# Side-chain swaps in a minibinder against MatE

An arginine on a loop stands out in the largely hydrophobic site considered here, on the multidrug transporter MatE from Neisseriaceae. It belongs to a polar patch at one end of a helix lined with leucines and isoleucines. The binder is a 91-residue miniprotein. All structures and outcomes are computed rather than measured, with each effect drawn from a comparison of predicted interfaces.

Target sequence: MFEAFILGFWIIWSSGRNVRAVSEGLGFTIIAILVRQLSAFDMPMIDTYWMVFNGALWAFASTVFYIVGRFSGSFMTSCVFAAIAGVGYFQLLQHLPKWVHNWLA

Starting binder sequence: SPKEEAEAKIDEEVAAVTEETEETSAELAKAPPSEAEKYSEKIVSYLTEGIKLLFEAVDIDADLALYFKIAALLYEIAELIFAYKKKKAQN

The two are predicted to dock like this:
Amino acid sequence: MFEAFILGFWIIWSSGRNVRAVSEGLGFTIIAILVRQLSAFDMPMIDTYWMVFNGALWAFASTVFYIVGRFSGSFMTSCVFAAIAGVGYFQLLQHLPKWVHNWLA
Amino acid sequence: SPKEEAEAKIDEEVAAVTEETEETSAELAKAPPSEAEKYSEKIVSYLTEGIKLLFEAVDIDADLALYFKIAALLYEIAELIFAYKKKKAQN
Repeated sequence: MFEAFILGFWIIWSSGRNVRAVSEGLGFTIIAILVRQLSAFDMPMIDTYWMVFNGALWAFASTVFYIVGRFSGSFMTSCVFAAIAGVGYFQLLQHLPKWVHNWLA
Repeated sequence: SPKEEAEAKIDEEVAAVTEETEETSAELAKAPPSEAEKYSEKIVSYLTEGIKLLFEAVDIDADLALYFKIAALLYEIAELIFAYKKKKAQN
């Protein structure tokens, strides 16, 4: 939950800056990993599952930052993109563990 | 080049905070549970500095190697936070 809000605020903050989407996505993903670890009080093993799971989140975040950077022209459109991205990220977090598990099985 | 100089400065700062984090982790491991609270300010400062270094790396569009070093530092700081919580709970 907090990760999706962080992404939304990061998108709004990013709309005034010129940084490559892949770099912004990576920075966000590292913060998301930290938040997830601290919220769960858990230090997960860095294995294939972890890499695919967080790699997918990195790809999603990078795509979102690219779309916002290319298509956002105002504060209002950035807010709309942030809301859609936040909902999309939250949905992705709910389903991705099962999807990655199935992919690696 | 200005990017390479900025990246090298960030890398040096990451190494310094990593060393301090590891030293503090060792000190906390030896400390009695009654003294755990005195480490809270150091731990907050390491977390703040680690996050600041991440944003600086994003700002300069740093190479992946630096991102992974910062991620490793944040992982160690999270371990230190959990060690602090565990030690404090023993009091």

That arginine, R20, forms a salt bridge with binder D61, in the loop between helices 2 and 3. These binder helices cover the target's hydrophobic stretch from L26 to L38, and helix 3 continues to the target loop bearing F41 and M43. Each variant is made from the running best, initially the starting design, and compared with it.

## V58→Y + Y67→N

This variant comes out far behind in the prediction. On helix 2, Y58 reaches target W10, W13, R17 and V19 and hydrogen-bonds to E24, where valine only grazed the surface. On helix 3, N67 keeps target L26 but gives up S23, G27 and I30. Either crowding at 58 or a polar amide at 67 could be responsible.

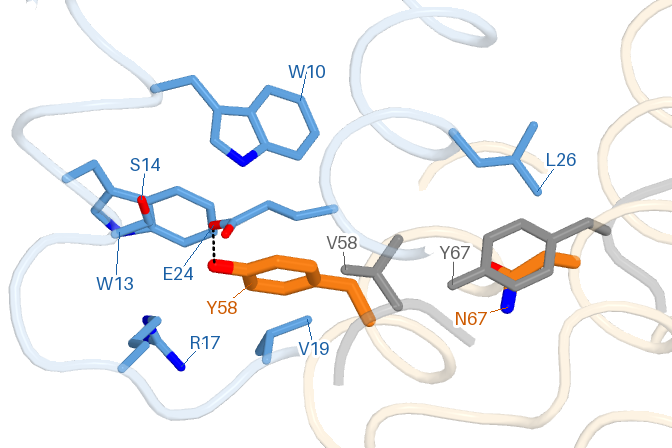
V58→Y + Y67→N, with old side chains in gray, new ones in orange and target residues, including W10, W13, E24 and L26, in blue. Each close-up shows one of several predicted models, with close polar atoms joined by dashes; the text counts only contacts that most of the models share.

## V58→A + Y67→L

With alanine and leucine at the same positions, the binder falls far behind in the prediction. It cannot be placed reliably on the target, so its contacts are unknown. Both swaps reduce side-chain volume near target G27, which may leave the interface underfilled.

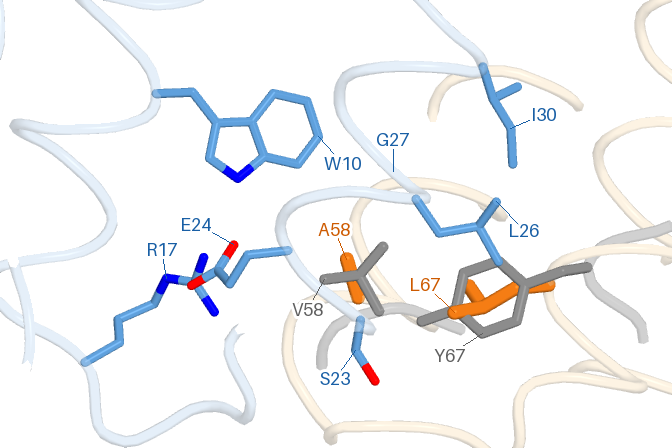
V58→A + Y67→L beside target E24, L26, G27 and I30.

## L54→K + F82→L

The prediction puts this pair far behind, with no dependable arrangement of the complex. In the running best, L54 on helix 2 rests against target I30 and I31, while F82 on helix 3 covers target L38, F41, D42 and M43. A charge among isoleucines and the loss of a broad ring are both plausible costs.

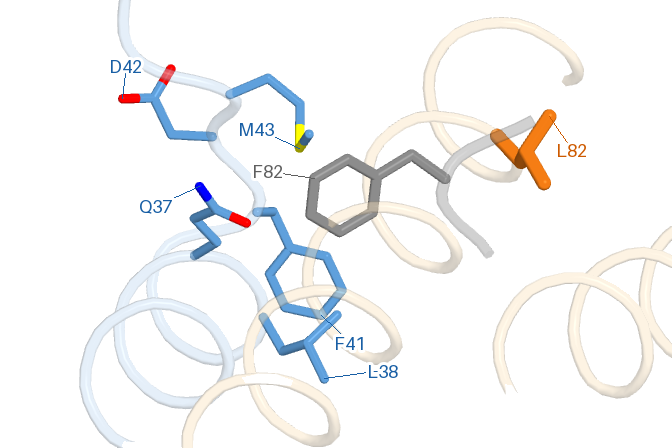
F82→L, laid onto the earlier design's pose, near target L38, F41, D42 and M43.

## I51→M

Methionine at this helix 2 position comes out behind in the prediction. Both side chains touch target L34, so the contacts do not explain the difference. The stiffer, branched isoleucine may simply cost less to hold in place.

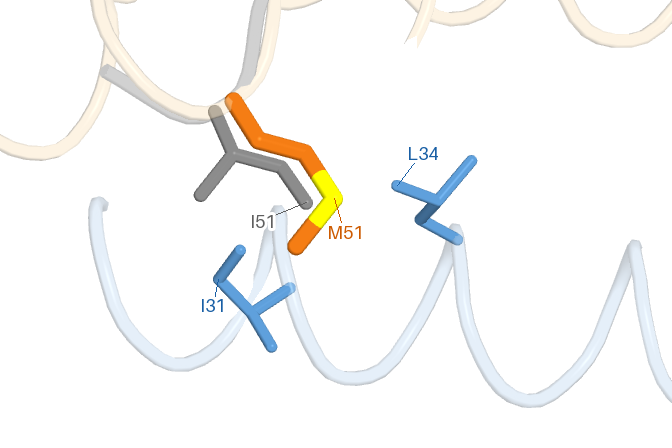
I51→M next to target I31 and L34.

## L54→Q

This single swap lands far behind in the prediction. Glutamine still lies against target I30 and I31, but their side chains offer its amide no hydrogen-bonding partner. The likely penalty is the burial of a polar group where leucine supplied matching hydrocarbon.

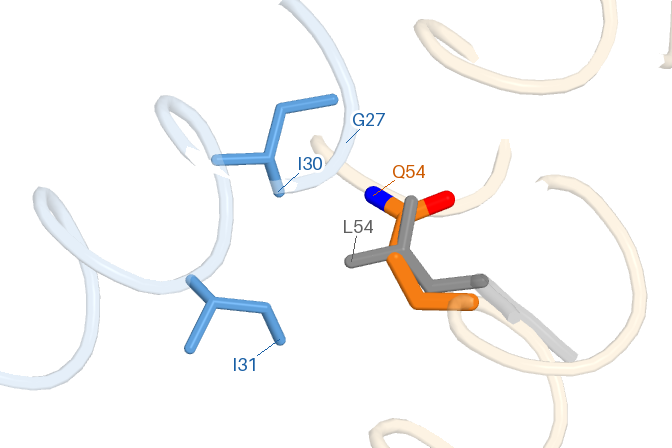
L54→Q with target G27, I30 and I31.

## L64→F

Phenylalanine near the start of helix 3 comes out ahead in the prediction. Leucine only brushes target L26 and W58, whereas the ring settles against both and also meets V22 and S23. It appears to fill a mostly hydrophobic space that leucine leaves open. F64 is carried forward in the running best.

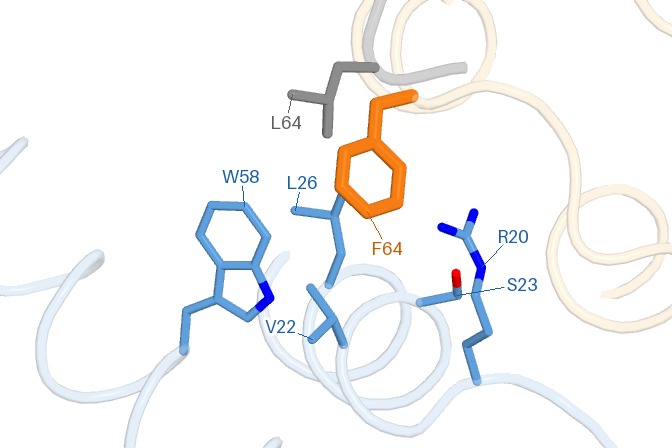
L64→F among target V22, S23, L26 and W58.

## D61→W + A78→Y

Together, these aromatic swaps leave the variant far behind in the prediction, and its position on the target is uncertain. Tryptophan removes the carboxylate that pairs with target R20 and hydrogen-bonds to S23. Tyrosine adds considerable bulk on helix 3, where alanine met target M43. Either could disrupt the fit.

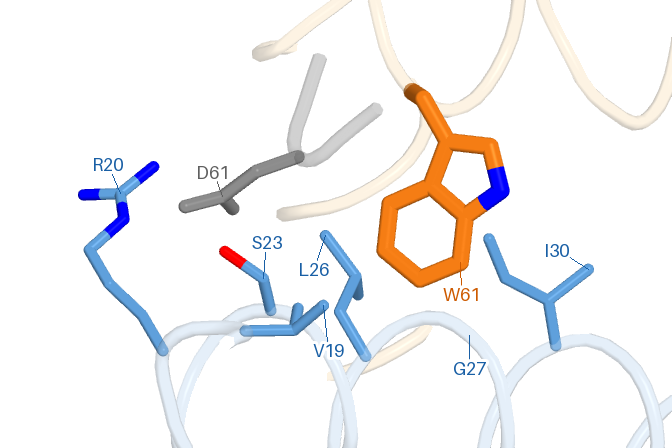
D61→W, overlaid on the earlier design's pose, with target V19, R20 and S23.

## F68→E + A71→V

In the prediction, this helix 3 pair comes out far behind. V71 touches target I30 as alanine did, but E68 loses the ring's contact with target L26. Binder F64 also slips away from target V22, S23 and W58. A charge may unsettle this hydrophobic cluster, although the larger valine could contribute.

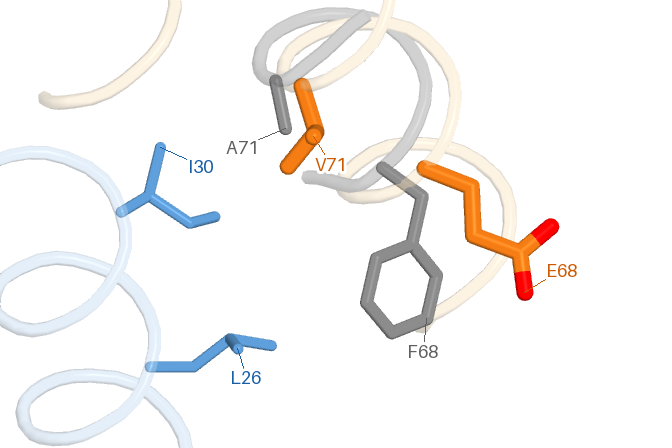
F68→E + A71→V opposite target L26 and I30.

## V58→L + F68→H

The variant finishes far behind in the prediction. In the running best, binder V58 meets target W10 and E24, and binder F68 meets target L26. No trustworthy placement emerges after the swaps, so a poor fit of the longer leucine or the more polar histidine remains conjecture.

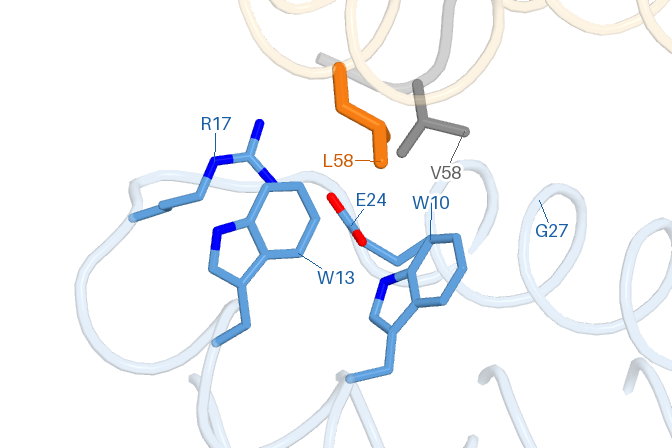
V58→L near target W10, W13, R17 and E24.

## A62→L

Leucine in the binder's loop comes out far behind in the prediction. Neither residue holds a steady contact with the target, yet the neighbors shift. Binder Y67 gains a hydrogen bond to the backbone of target S23 while leaving G27 and I30, and binder F64 loses target S23. This suggests an indirect effect, perhaps through the shape of the loop.

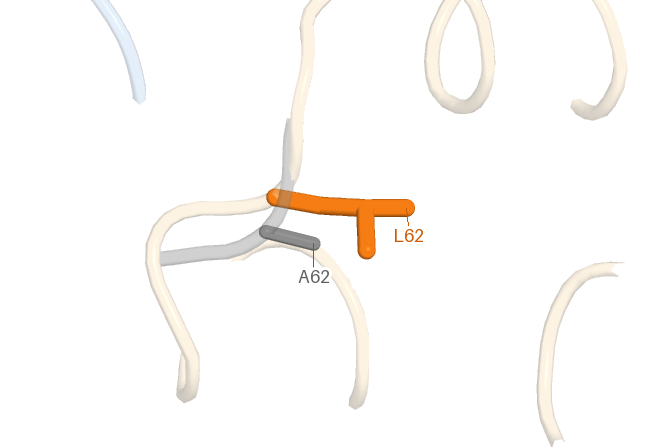
A62→L, with no target residue close enough to be drawn.

## L47→A + Y67→F

These swaps put the binder far behind in the prediction. On helix 2, A47 loses leucine's marginal contact with target L34, while F67 keeps target S23, L26 and I30 but not G27. Binder I51, V58 and F64 also part from target L34, W10 and S23, respectively. The loosening is widespread and cannot be assigned to either swap alone.

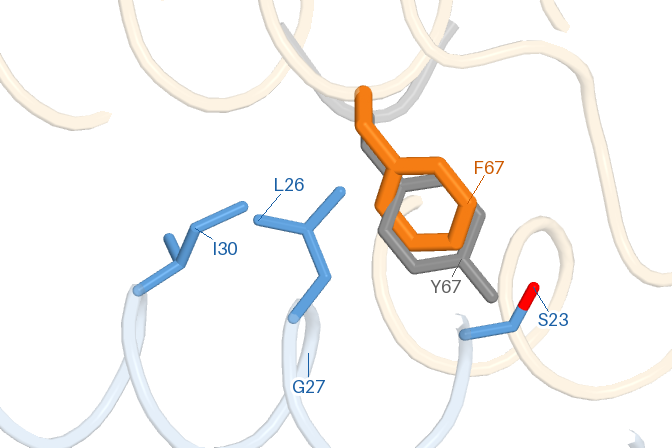
Y67→F against target S23, L26, G27 and I30.

## Y67→I + I81→L

The prediction places this helix 3 pair ahead. I67 retains only target L26, and L81 sits more loosely against target L38 than isoleucine did. Binder V58 and L74 also ease away from target W10 and L34, respectively. In exchange, binder D61 gains a hydrogen bond to the backbone of target R20, and binder F68 reaches target W58. Better seating at this end may outweigh the lost packing. Both swaps enter the running best, their separate contributions unknown.

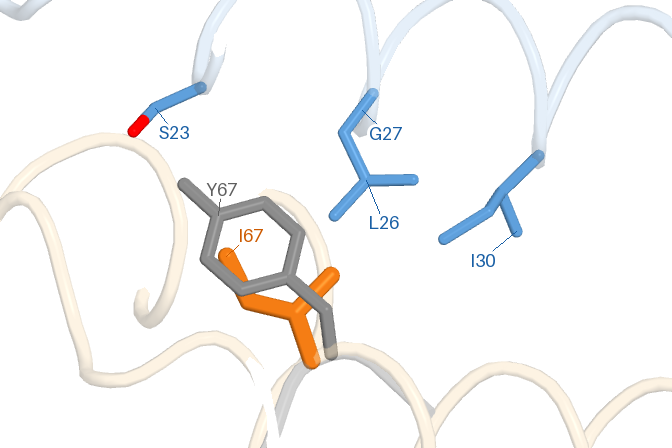
Y67→I facing target S23, L26, G27 and I30.

## F55→W

The larger ring on helix 2 comes out far behind in the prediction. Phenylalanine contacts target W10 and W13, but tryptophan keeps only W13. Although binder V58 picks up target E24, the newly gained contacts with the target's R20 backbone and W58 disappear. The indole may be too bulky to fit without shifting the binder.

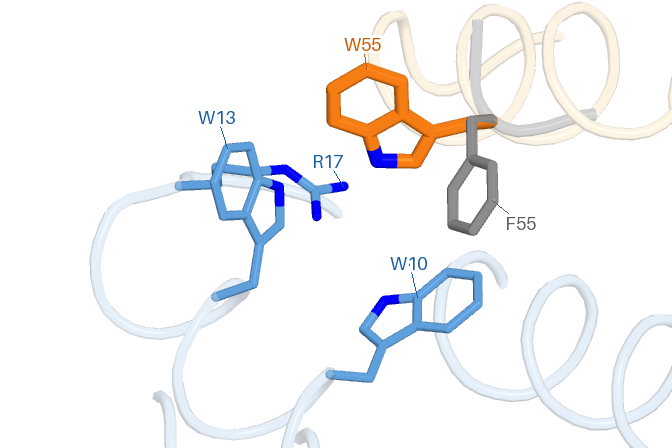
F55→W beside target W10, W13 and R17.

## D61→N + L74→M

This combination drops far behind in the prediction. N61 preserves the hydrogen bond to the backbone of target R20 but loses the salt bridge and the bond to target S23. On helix 3, M74 merely skims the target, much as leucine did. Binder I51 and F64 lose target L34 and W58, respectively. The missing charge is a likely cause, though it is not tested alone.

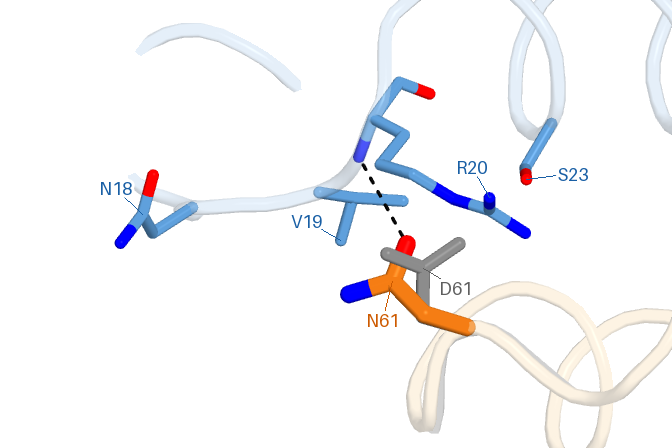
D61→N with target V19, R20 and S23.

## F64→W

Tryptophan comes out behind phenylalanine in the prediction. It still covers target V22, L26 and W58, and now hydrogen-bonds to S23. As with F55→W, however, binder D61 loses its bond to the target's R20 backbone and binder F68 leaves target W58. The extra bulk seems to be accommodated at the neighbors' expense.

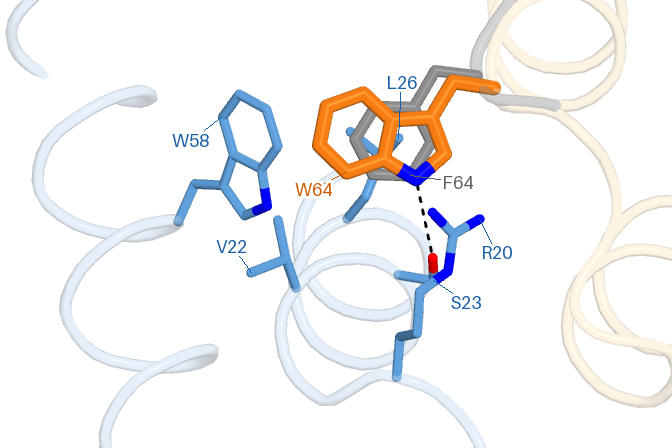
F64→W among target V22, S23, L26 and W58.

## E56→K + A78→Q

With these swaps, the variant moves ahead in the prediction. Alanine touched only target M43, whereas Q78 extends to L34 and L38 as well, although binder Y75 loses target Q37. Position 56 on helix 2 has no steady target contact before or after. Glutamine's reach is the more visible explanation, but the charge reversal could also matter. Both swaps are carried forward.

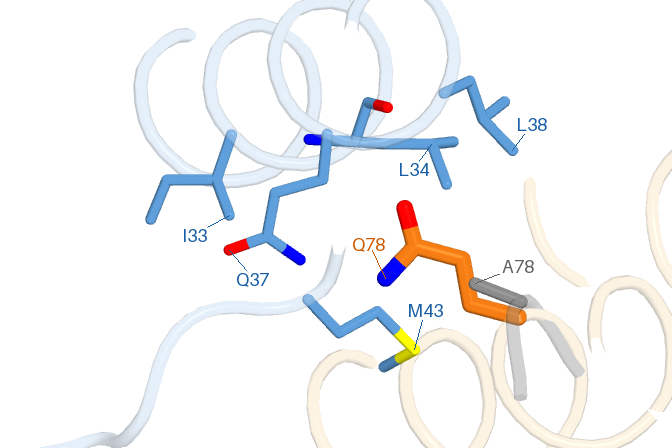
A78→Q near target L34, Q37, L38 and M43.

## F64→V + Y75→V

Valine at both helix 3 positions comes out far behind in the prediction. V64 scarcely reaches target L26 and gives up the ring's other partners. V75 keeps target M43 but loses I46 and the hydrogen bond to the P44 backbone. Binder D61 also loses its bond to the target's R20 backbone. Valine is probably too short at one or both positions.

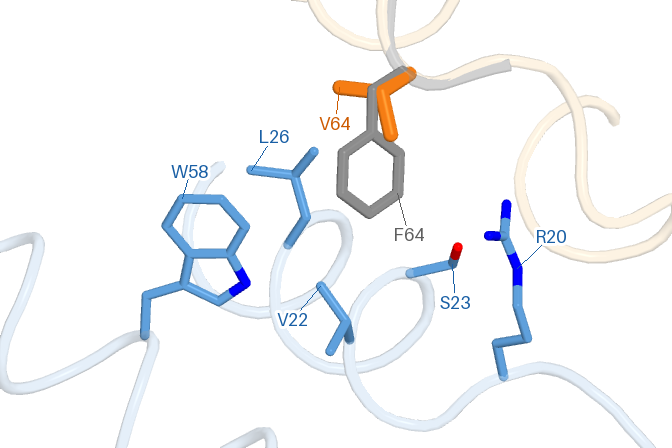
F64→V with target V22, S23, L26 and W58.

## The resulting design and what the target favors

The overall best design carries E56→K + L64→F + Y67→I + A78→Q + I81→L. It comes out far ahead of the start in the prediction, and its interface is modelled with confidence.

Final binder sequence: SPKEEAEAKIDEEVAAVTEETEETSAELAKAPPSEAEKYSEKIVSYLTEGIKLLFKAVDIDADFALIFKIAALLYEIQELLFAYKKKKAQN

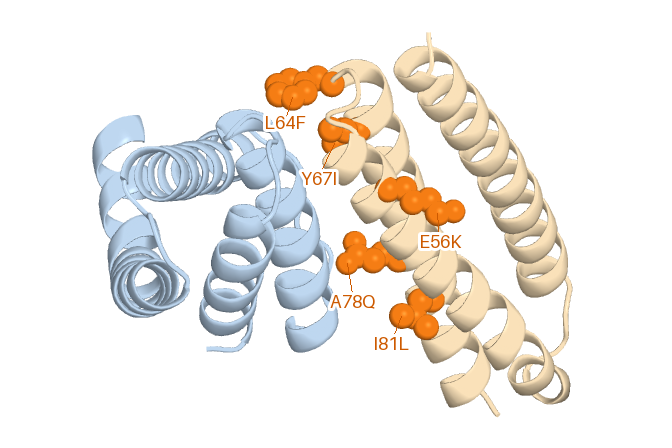
The whole final complex, with the target in pale blue, the binder in pale orange and side chains that differ from the start as orange spheres.

The predictions favor a hydrophobic binder face with acidic residues at one end. There, binder D59 and D61 pair with target R17 and R20, and D61 adds hydrogen bonds. Nearby, phenylalanine is preferred at binder position 55, against target W10 and W13, and at position 64, against target V22, L26 and W58. Along the target helix, binder I51 and L54 supply branched hydrocarbon for I30, I31 and L34, while binder I67 and F68 meet target L26.

Around target M43, the favored design has aromatic Y75 and F82 and a long, flexible Q78. The evidence for these, as for positions 61, 67 and 68, comes only from paired swaps.

The predictions argue against a polar residue at binder position 54, methionine at 51, tryptophan at 55 or 64, and leucine at loop position 62. Less directly, they discourage removing the charge at 61, replacing V58 or making position 68 polar. Added contacts alone do not ensure stronger predicted binding, so each swap is best judged together with its effect on neighboring residues.